# Fitting a nanobody to an acidic patch on an ankyrin repeat protein

A surface rich in aspartate and glutamate is comfortable in water. A binder that covers those carboxylates has to replace the hydrogen bonds that water supplied, while also fitting the nonpolar side chains next door. This site on an ankyrin repeat family protein posed that problem across its helices and loops.

Target sequence: MLYGGNRTNTNGYRYQRTLDAPTQKLFKAIDDENLEAFKQALEGDADVNAFDEGYTPLMTIIMNGDDSPICLKMMMLLLQHQSLNINAQETKERNTALHLAFRMENRNFVQMLLRACLQTQE

Starting nanobody: QVQLQESGGGLVQPGGSLRLSCAASGFTFSIRRMRWYRQAPGEEREFVAFINSDGSNTNYADSVKGRFTISRDNGKNTLYLQMNSLKPEDTAVYFCVALLRDYGKSWGQGTQVTVSS

The predicted pose of the binder on its target:
């Protein structure tokens, strides 16, 4: 609830399902750019495909981050996660993480996502 | 309307110190993550430091680690950058940046820091 779905909005946002504790910690670690908390949330079986305010954890990193070394490391850990759905679509415009990285014009994120996509298609 | 106003820049000799301030208004400062960026002449803006909303976590570019400290006072709606052991390579315009709702960024106008003999 604290870091999970937002239930109160003046603009009529959709209610999100309540995220479990490890998944709430994962999103908070992304917002805090806290790599150790991020790793601990993954070890605690956080849902890497959950949505918070319409974005998955991977999308949240892309939308928050730029040249921060911590954001790059978090993205790398997510891309290596066996349960990751790299093709998930955000809820407003149905963009994938790769579409968002292009829109943000983040060359490093685009390269990382393209490499991850190529590795999984074989 | 979001306003970010940097101050505290100036001319300083190598090895010296400066403290930058960024006064924030027009948004709820205490819930927003904040960053400092800098831009040297002819270069792209580069990340300097990050602080989360309550100040419990900070991160720095490798070039400034151990020399710069980002902090915030949520009671005064002010972001700070303490810059110690300044080098000529730190010469740049420094920008305060707020990360807003829907992942927008709001930039201050910048304050010049010049490190020269």
């Amino acid at each position: 609830m604290l870091y999970g779905g937002n239930r109160t909005n003046t603009n009529g946002y959709r209610y999100q399902r309540t995220l479990d504790a490890p998944t709430q910690k994962l999103f908070k670690a992304i917002d805090d750019e806290n790599l150790e908390a991020f790793k601990q949330a993954l070890e605690g079986d956080a849902d890497v495909n959950a949505f918070d305010e319409g974005y998955t954890p991977l999308m949240t990193i892309i939308m928050n981050g730029d040249d921060s070394p911590i954001c790059l490391k978090m993205m790398m850990l997510l891309l290596q996660h066996q349960s990751l759905n790299i093709n998930a679509q955000e809820t407003k415009e149905r963009n994938t993480a790769l579409h968002l990285a292009f829109r943000m014009e983040n060359r490093n994120f685009v390269q990382m996502l393209l490499r991850a996509c190529l590795q999984t298609q074989e | 309307q979001v306003q970010l106003q940097e101050s505290g820049g100036g001319l300083v000799q190598p090895g010296g110190s400066l403290r930058l301030s960024c006064a924030a208004s027009g948004f709820t400062f205490s819930i927003r993550r904040m960053r400092w960026y800098r831009q040297a002449p002819g270069e792209e803006r580069e990340f300097v430091a990050f602080i989360n909303s309550d100040g419990s976590n900070t991160n720095y570019a490798d070039s400034v680690k151990g020399r710069f400290t980002i902090s915030r006072d949520n009671g005064k709606n002010t972001l700070y950058l303490q810059m110690n052991s300044l080098k000529p390579e730190d010469t740049a315009v420094y920008f305060c940046v707020a990360l807003l709702r829907d992942y927008g960024k709001s930039w201050g106008q910048g304050t010049q820091v010049t490190v020269s003999s």

All structures and binding outcomes here came from computation, and none was measured. Residues are numbered sequentially along each chain, without an antibody numbering scheme.

In the starting model, binder R33 and R35 in CDR1, the first binding loop, paired with target carboxylates. CDR2 lay against target D32 and E33, while CDR3 reached target Y55, M63, N64 and D66. A script made swaps in the parent sequence, meaning the best design so far, and they were carried forward only if the design beat it.

## N59T/Y103V

The predicted call on N59T/Y103V was sharply reduced binding. Binder N59 in CDR2 had hydrogen-bonded to the backbone of target E33, while Y103 in CDR3 had rested against target Y55, M63 and N64. The new design could not be placed reliably. Both replacements were shorter, so lost reach at either position could have been responsible.

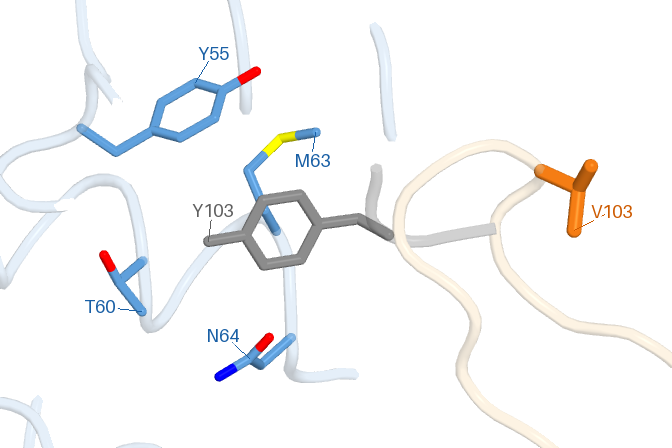
Y103V laid onto the earlier pose, with the old side chain gray, the new one orange, and target Y55, T60, M63 and N64 blue. In every panel, a dashed line is a polar contact in that particular model; the discussion ignores those that don't recur across predictions.

## I31A/N57V/L99T

Given I31A/N57V/L99T, the model expected diminished binding. Binder I31 in CDR1 had made no steady contact, L99 in CDR3 had grazed target N64, and N57 in CDR2 had hydrogen-bonded to the backbone of target D32 and E33. Valine's side chain cannot make those bonds, but with no dependable pose, the cause stayed unclear.

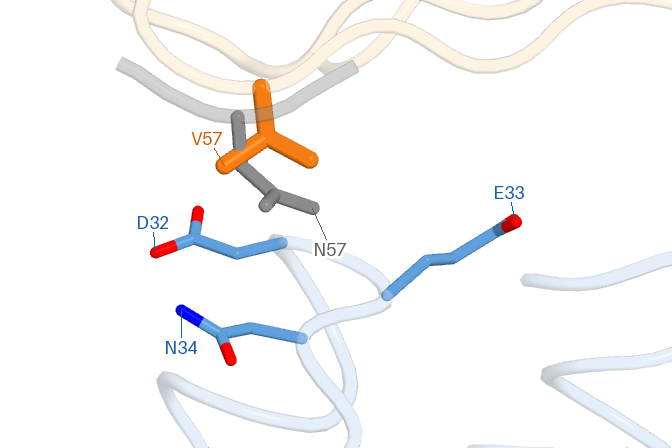
N57V beside target D32, E33 and N34.

## R33S/N57V/G104E

The computed effect of R33S/N57V/G104E on binding was favorable, and this became the parent sequence. Binder R33 had formed a salt bridge with target D31, whereas the smaller serine hydrogen-bonded to that residue's backbone. Binder V57 only brushed the target, and E104 in CDR3, like the glycine before it, found no steady partner.

As the pose shifted, binder R101 paired with target D31, and binder R35 and Y37 moved from target D66 to D67. Removing one arginine may have made room for another, although no swap was isolated.

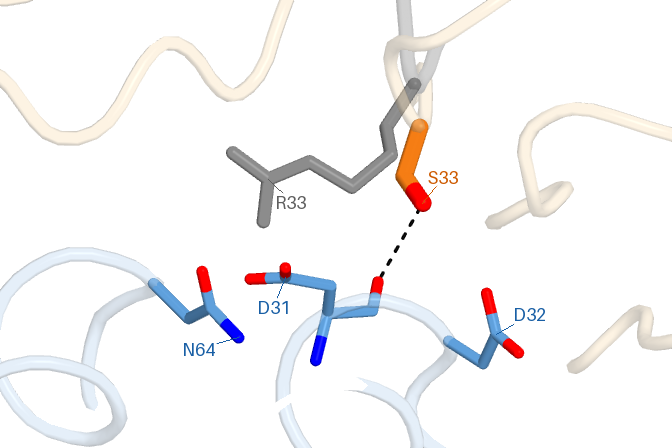
R33S beside target D31, D32 and N64.

## R35I/N52I/Y103R

Placed in the parent sequence, R35I/N52I/Y103R shifted predicted binding far downward. Binder R35 had paired with target E33 and D67, N52 in CDR2 had hydrogen-bonded to target D32, and Y103 had packed near target R103. No convincing pose emerged. Isoleucines offer carboxylates no polar partner, and the new arginine may have been repelled by the target's own.

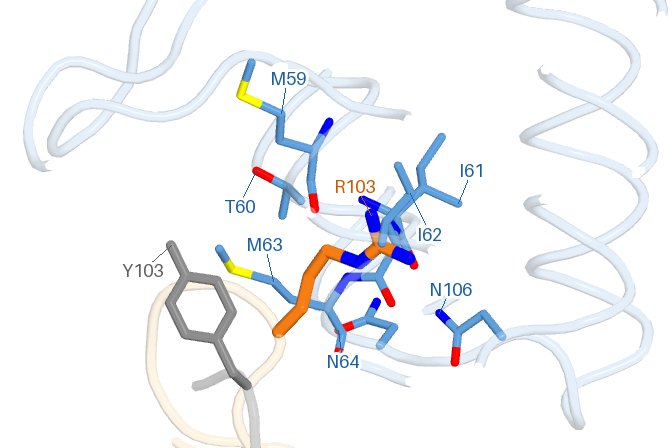
Y103R laid onto the earlier pose, near target T60, M63, N64 and N106.

## F50Y/N52T/D102N

In modelled binding, F50Y/N52T/D102N badly underperformed the parent sequence. Binder F50 in CDR2 had lain against target D32 and E33. In a shifted pose, tyrosine hydrogen-bonded to target E33 and S68, binder T52 lacked asparagine's bond to target D32, and N102 in CDR3 lost the aspartate's faint contacts. Binder R35 also let go of target E33, so the new bonds apparently did not repay the losses.

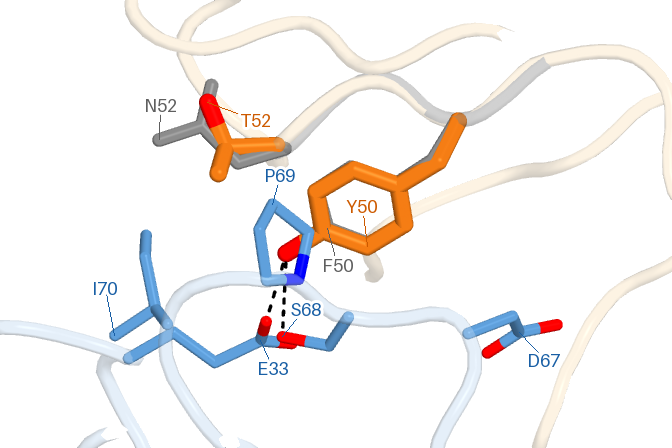
F50Y/N52T near target E33, S68 and I70, with the old binder laid onto the new pose.

## S33D/R35Q/R101G

With S33D/R35Q/R101G, engagement was expected to be severely impaired. Binder R35 had bridged to target E33 and D67, and R101 in CDR3 to target D31 and D52. The swaps removed those positive charges and put an acid where serine had bonded to the backbone of target D31. The model settled on no pose, plausibly because the charges no longer matched.

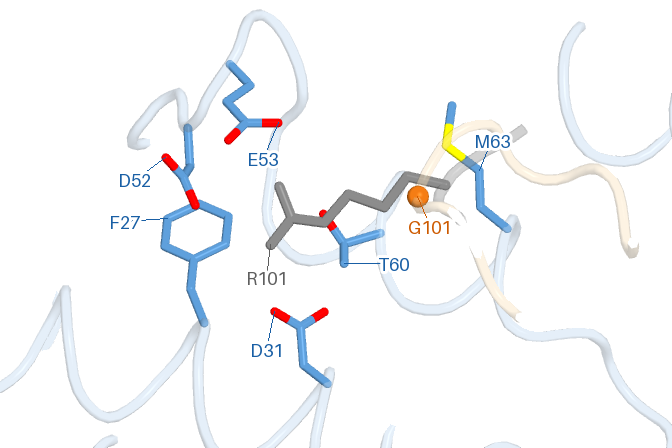
R101G laid onto the earlier pose, near target D31, D52, T60 and M63.

## L99F/R101L

For L99F/R101L, the prediction was much weaker binding. Binder L99 had only skimmed target E33 and N64, while R101 had combined salt bridges with packing against target T60 and M63. Leucine could imitate arginine's hydrocarbon stem but not its charge, and phenylalanine may have crowded a polar spot. No reliable structure distinguished these explanations.

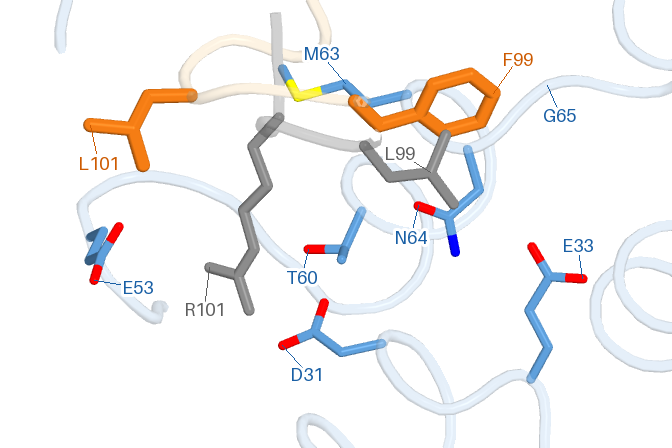
L99F/R101L laid onto the earlier pose, near target D31, E33, M63 and N64.

## S33N/F50Y/Y103W

Given S33N/F50Y/Y103W, the model expected greatly diminished binding. Each swap enlarged a binder side chain already in contact: S33 with target D31, F50 with target D32 and E33, and Y103 with the patch around target M63. The design had no trustworthy pose, perhaps because even chemically similar replacements needed more room than was available.

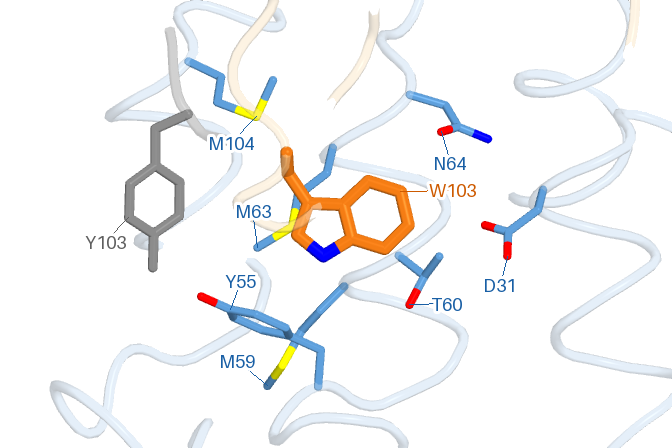
Y103W laid onto the earlier pose, near target Y55, M63, N64 and M104.

## R35Y/F50L

The predicted effect of R35Y/F50L on binding was strongly detrimental. Tyrosine could not reproduce binder R35's salt bridges to target E33 and D67, and leucine lacked the flat ring that binder F50 had set against target D32 and E33. Either loss might explain why the model could not place this design with confidence.

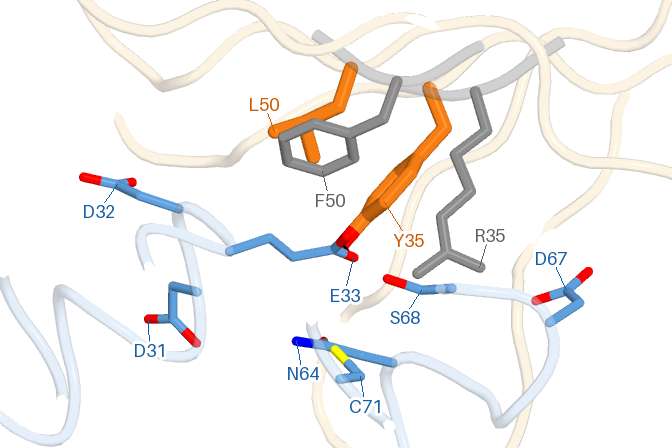
R35Y/F50L beside target D32, E33, N64 and D67.

## I31A/S53A

Introduced into the parent sequence, I31A/S53A shifted predicted binding far upward, and both swaps were carried forward. Neither binder position, 31 in CDR1 or 53 in CDR2, touched the target steadily before or after.

Yet the pose moved. Binder R35 traded target D67 for D66, framework residue Y37 regained its hydrogen bond to target D66, and binder S33 lost its bond to the backbone of target D31. The alanines may have changed how the loops sat, but direct contacts did not explain the gain.

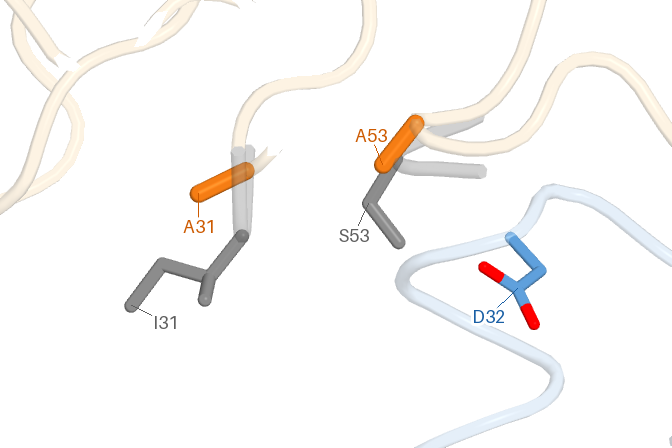
I31A/S53A shown with target D32.

## L99P/Y103M

The L99P/Y103M design fell far short of the new parent sequence in computed binding. Binder L99 had come to rest on target N64, with Y103 against target Y55, M63 and N64. Neither replacement held a steady contact, and binder K105 lost its links to target G65 and D66 as the pose changed. Proline restricts the backbone and may have reshaped CDR3, though the missing ring could also have mattered.

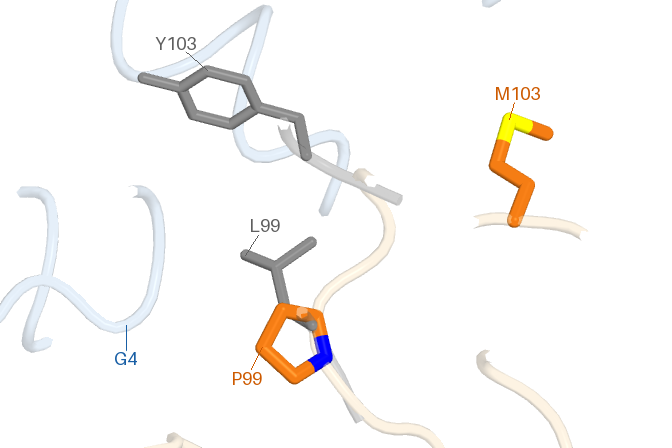
L99P/Y103M shown with target G4, with the old binder laid onto the new pose.

## F50N/N52R/Y103L

Once the binder took on F50N/N52R/Y103L, its predicted engagement was heavily impaired. Binder F50 and N52 had sat against target D32, and Y103 against the patch around target M63. No credible pose remained. Arginine might seem a natural partner for aspartate, but its length may have been awkward here, and the aromatic rings disappeared at the same time.

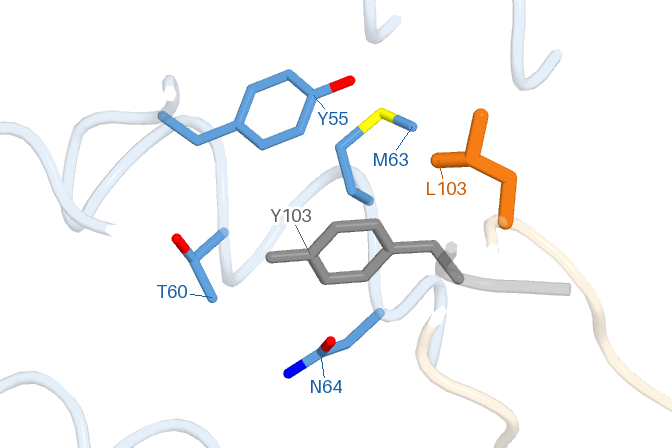
Y103L laid onto the earlier pose, near target Y55, T60, M63 and N64.

## N52D/Y103F

The model's call on N52D/Y103F was a large reduction in binding. Binder N52 had hydrogen-bonded to target D32, so aspartate would probably have set one negative charge against another. Phenylalanine kept binder Y103's ring but dropped its hydroxyl. Repulsion was a plausible cause, though the pose was uncertain and the swaps were not separated.

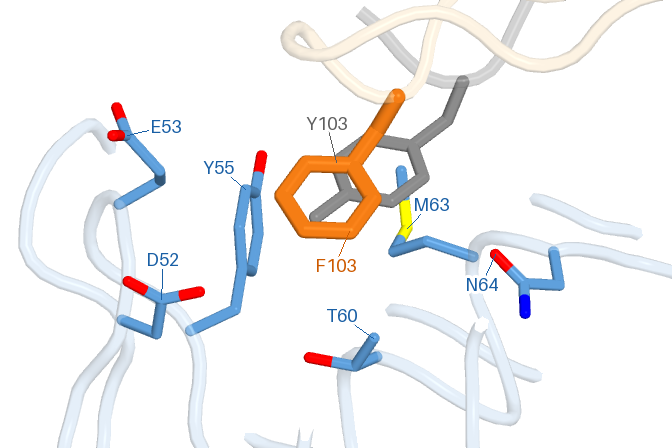
Y103F beside target Y55, T60, M63 and N64.

## L99E/Y103L

Given L99E/Y103L, the model expected far poorer binding. Binder E99 still leaned on target N64 but brought its negative charge close to target D31 and E33, a likely penalty. In the altered pose, binder L103 touched target M63 and R103 without tyrosine's contacts to Y55 and N64, and binder K105 lost its salt bridge to target D66.

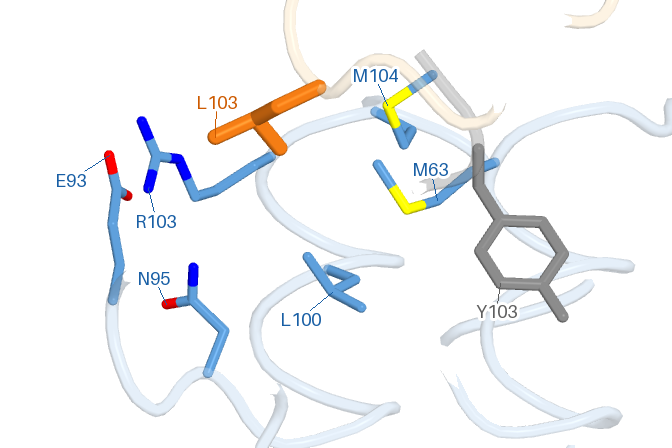
Y103L near target M63, L100, R103 and M104, with the old binder laid onto the new pose.

## S33A/R35K/L99R

The modelled effect of S33A/R35K/L99R on binding was highly unfavorable. Binder R99 gained salt bridges to target E33 and D66, but K35 kept only D66 of arginine's partners, and A33 lost serine's light touch on target D31. The pose moved, breaking binder Y37's hydrogen bond to target D66. New ion pairs apparently could not substitute for the earlier arrangement.

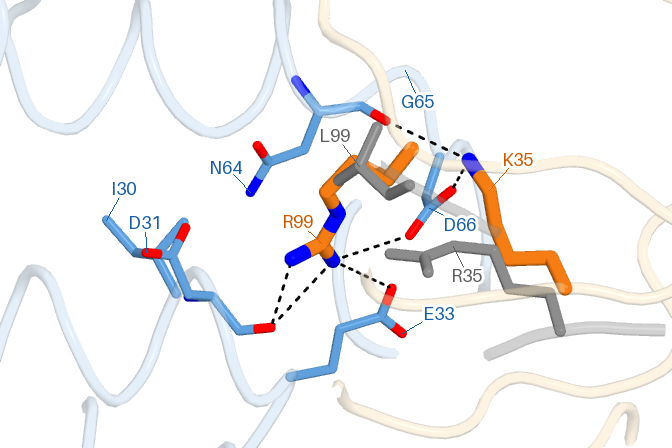
R35K/L99R beside target D31, E33, N64 and D66.

## R35K/L99R

Placed in the parent sequence alone, R35K/L99R also pushed predicted binding far down, so S33A was not needed for a large loss. This time binder K35 paired with target E33 but not D66, while R99 bridged to target D31 and hydrogen-bonded to N64. In neither design did lysine span the acids as arginine's broad guanidinium group had, although L99R may have carried its own cost.

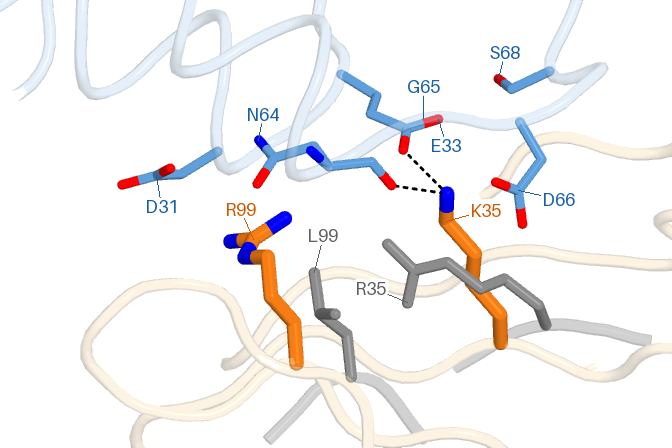
R35K/L99R beside target D31, E33, N64, D66 and S68.

## N59H/Y103I/K105Q

In predicted binding, N59H/Y103I/K105Q underperformed the parent sequence. Binder H59 preserved asparagine's contacts with target E33 and I70. As the pose shifted, binder I103 kept target M63 but exchanged Y55 and N64 for L100, R103 and M104. Neutral Q105 in CDR3 lost lysine's salt bridge to target D66 and its bond to the G65 backbone, making the CDR3 swaps the likelier cause.

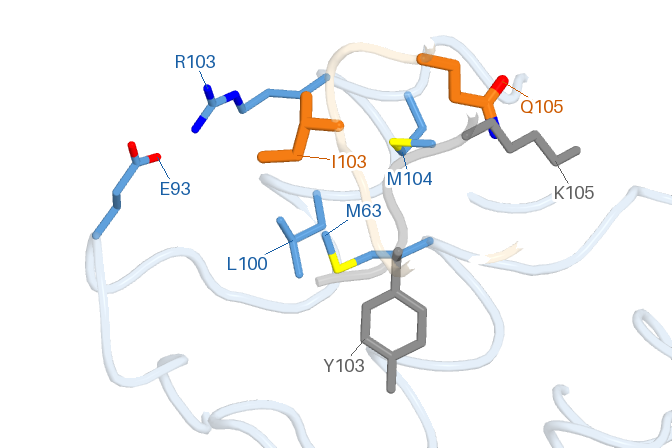
Y103I/K105Q near target M63, L100, R103 and M104, with the old binder laid onto the new pose.

## R33S/N57V/G104E with I31A/S53A

The best design overall carried I31A/R33S/S53A/N57V/G104E. Its predicted binding was far better than the starting nanobody's, and its interface was modelled with confidence.

Final sequence: QVQLQESGGGLVQPGGSLRLSCAASGFTFSARSMRWYRQAPGEEREFVAFINADGSVTNYADSVKGRFTISRDNGKNTLYLQMNSLKPEDTAVYFCVALLRDYEKSWGQGTQVTVSS

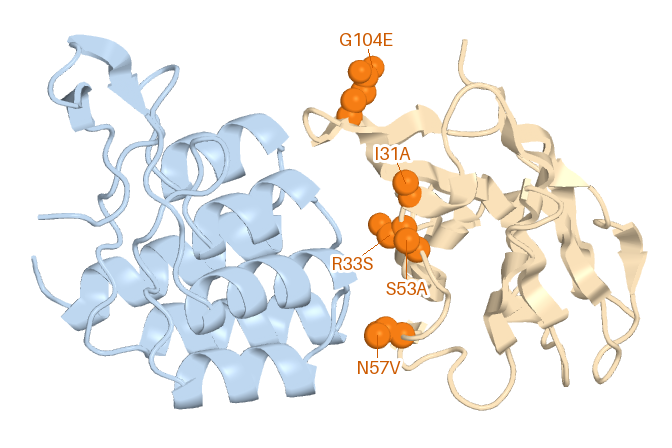
The whole final complex, with the target pale blue, the binder pale orange, and side chains that differ from the start as orange spheres.

## What this target wants from a binder

The predictions favored well-placed partners for the target's acids. Binder R35 spanned target E33 and D66, with binder Y37's hydroxyl and K105's positive charge also meeting D66. Neutral hydrogen-bonding side chains suited CDR2, where binder N52 met target D32 and binder N59 met the backbone of target E33.

Around that network, the predictions favored aromatic and nonpolar packing: binder F50 on target D32 and E33, F47 on target S68 and P69, V57 on target N34, L99 on target N64, and Y103 on target Y55, M63 and N64. Small residues at binder positions 31, 33 and 53 accompanied the gains, possibly by letting the binder settle differently.

The models argued against acids at binder positions 33, 52 and 99, and against assuming that more positive charge would help. Every design that replaced binder R35, F50, N52, L99, R101 or Y103 fared worse, even with a close chemical relative. Because swaps always came in groups, these are residues to preserve first, with their individual contributions still uncertain.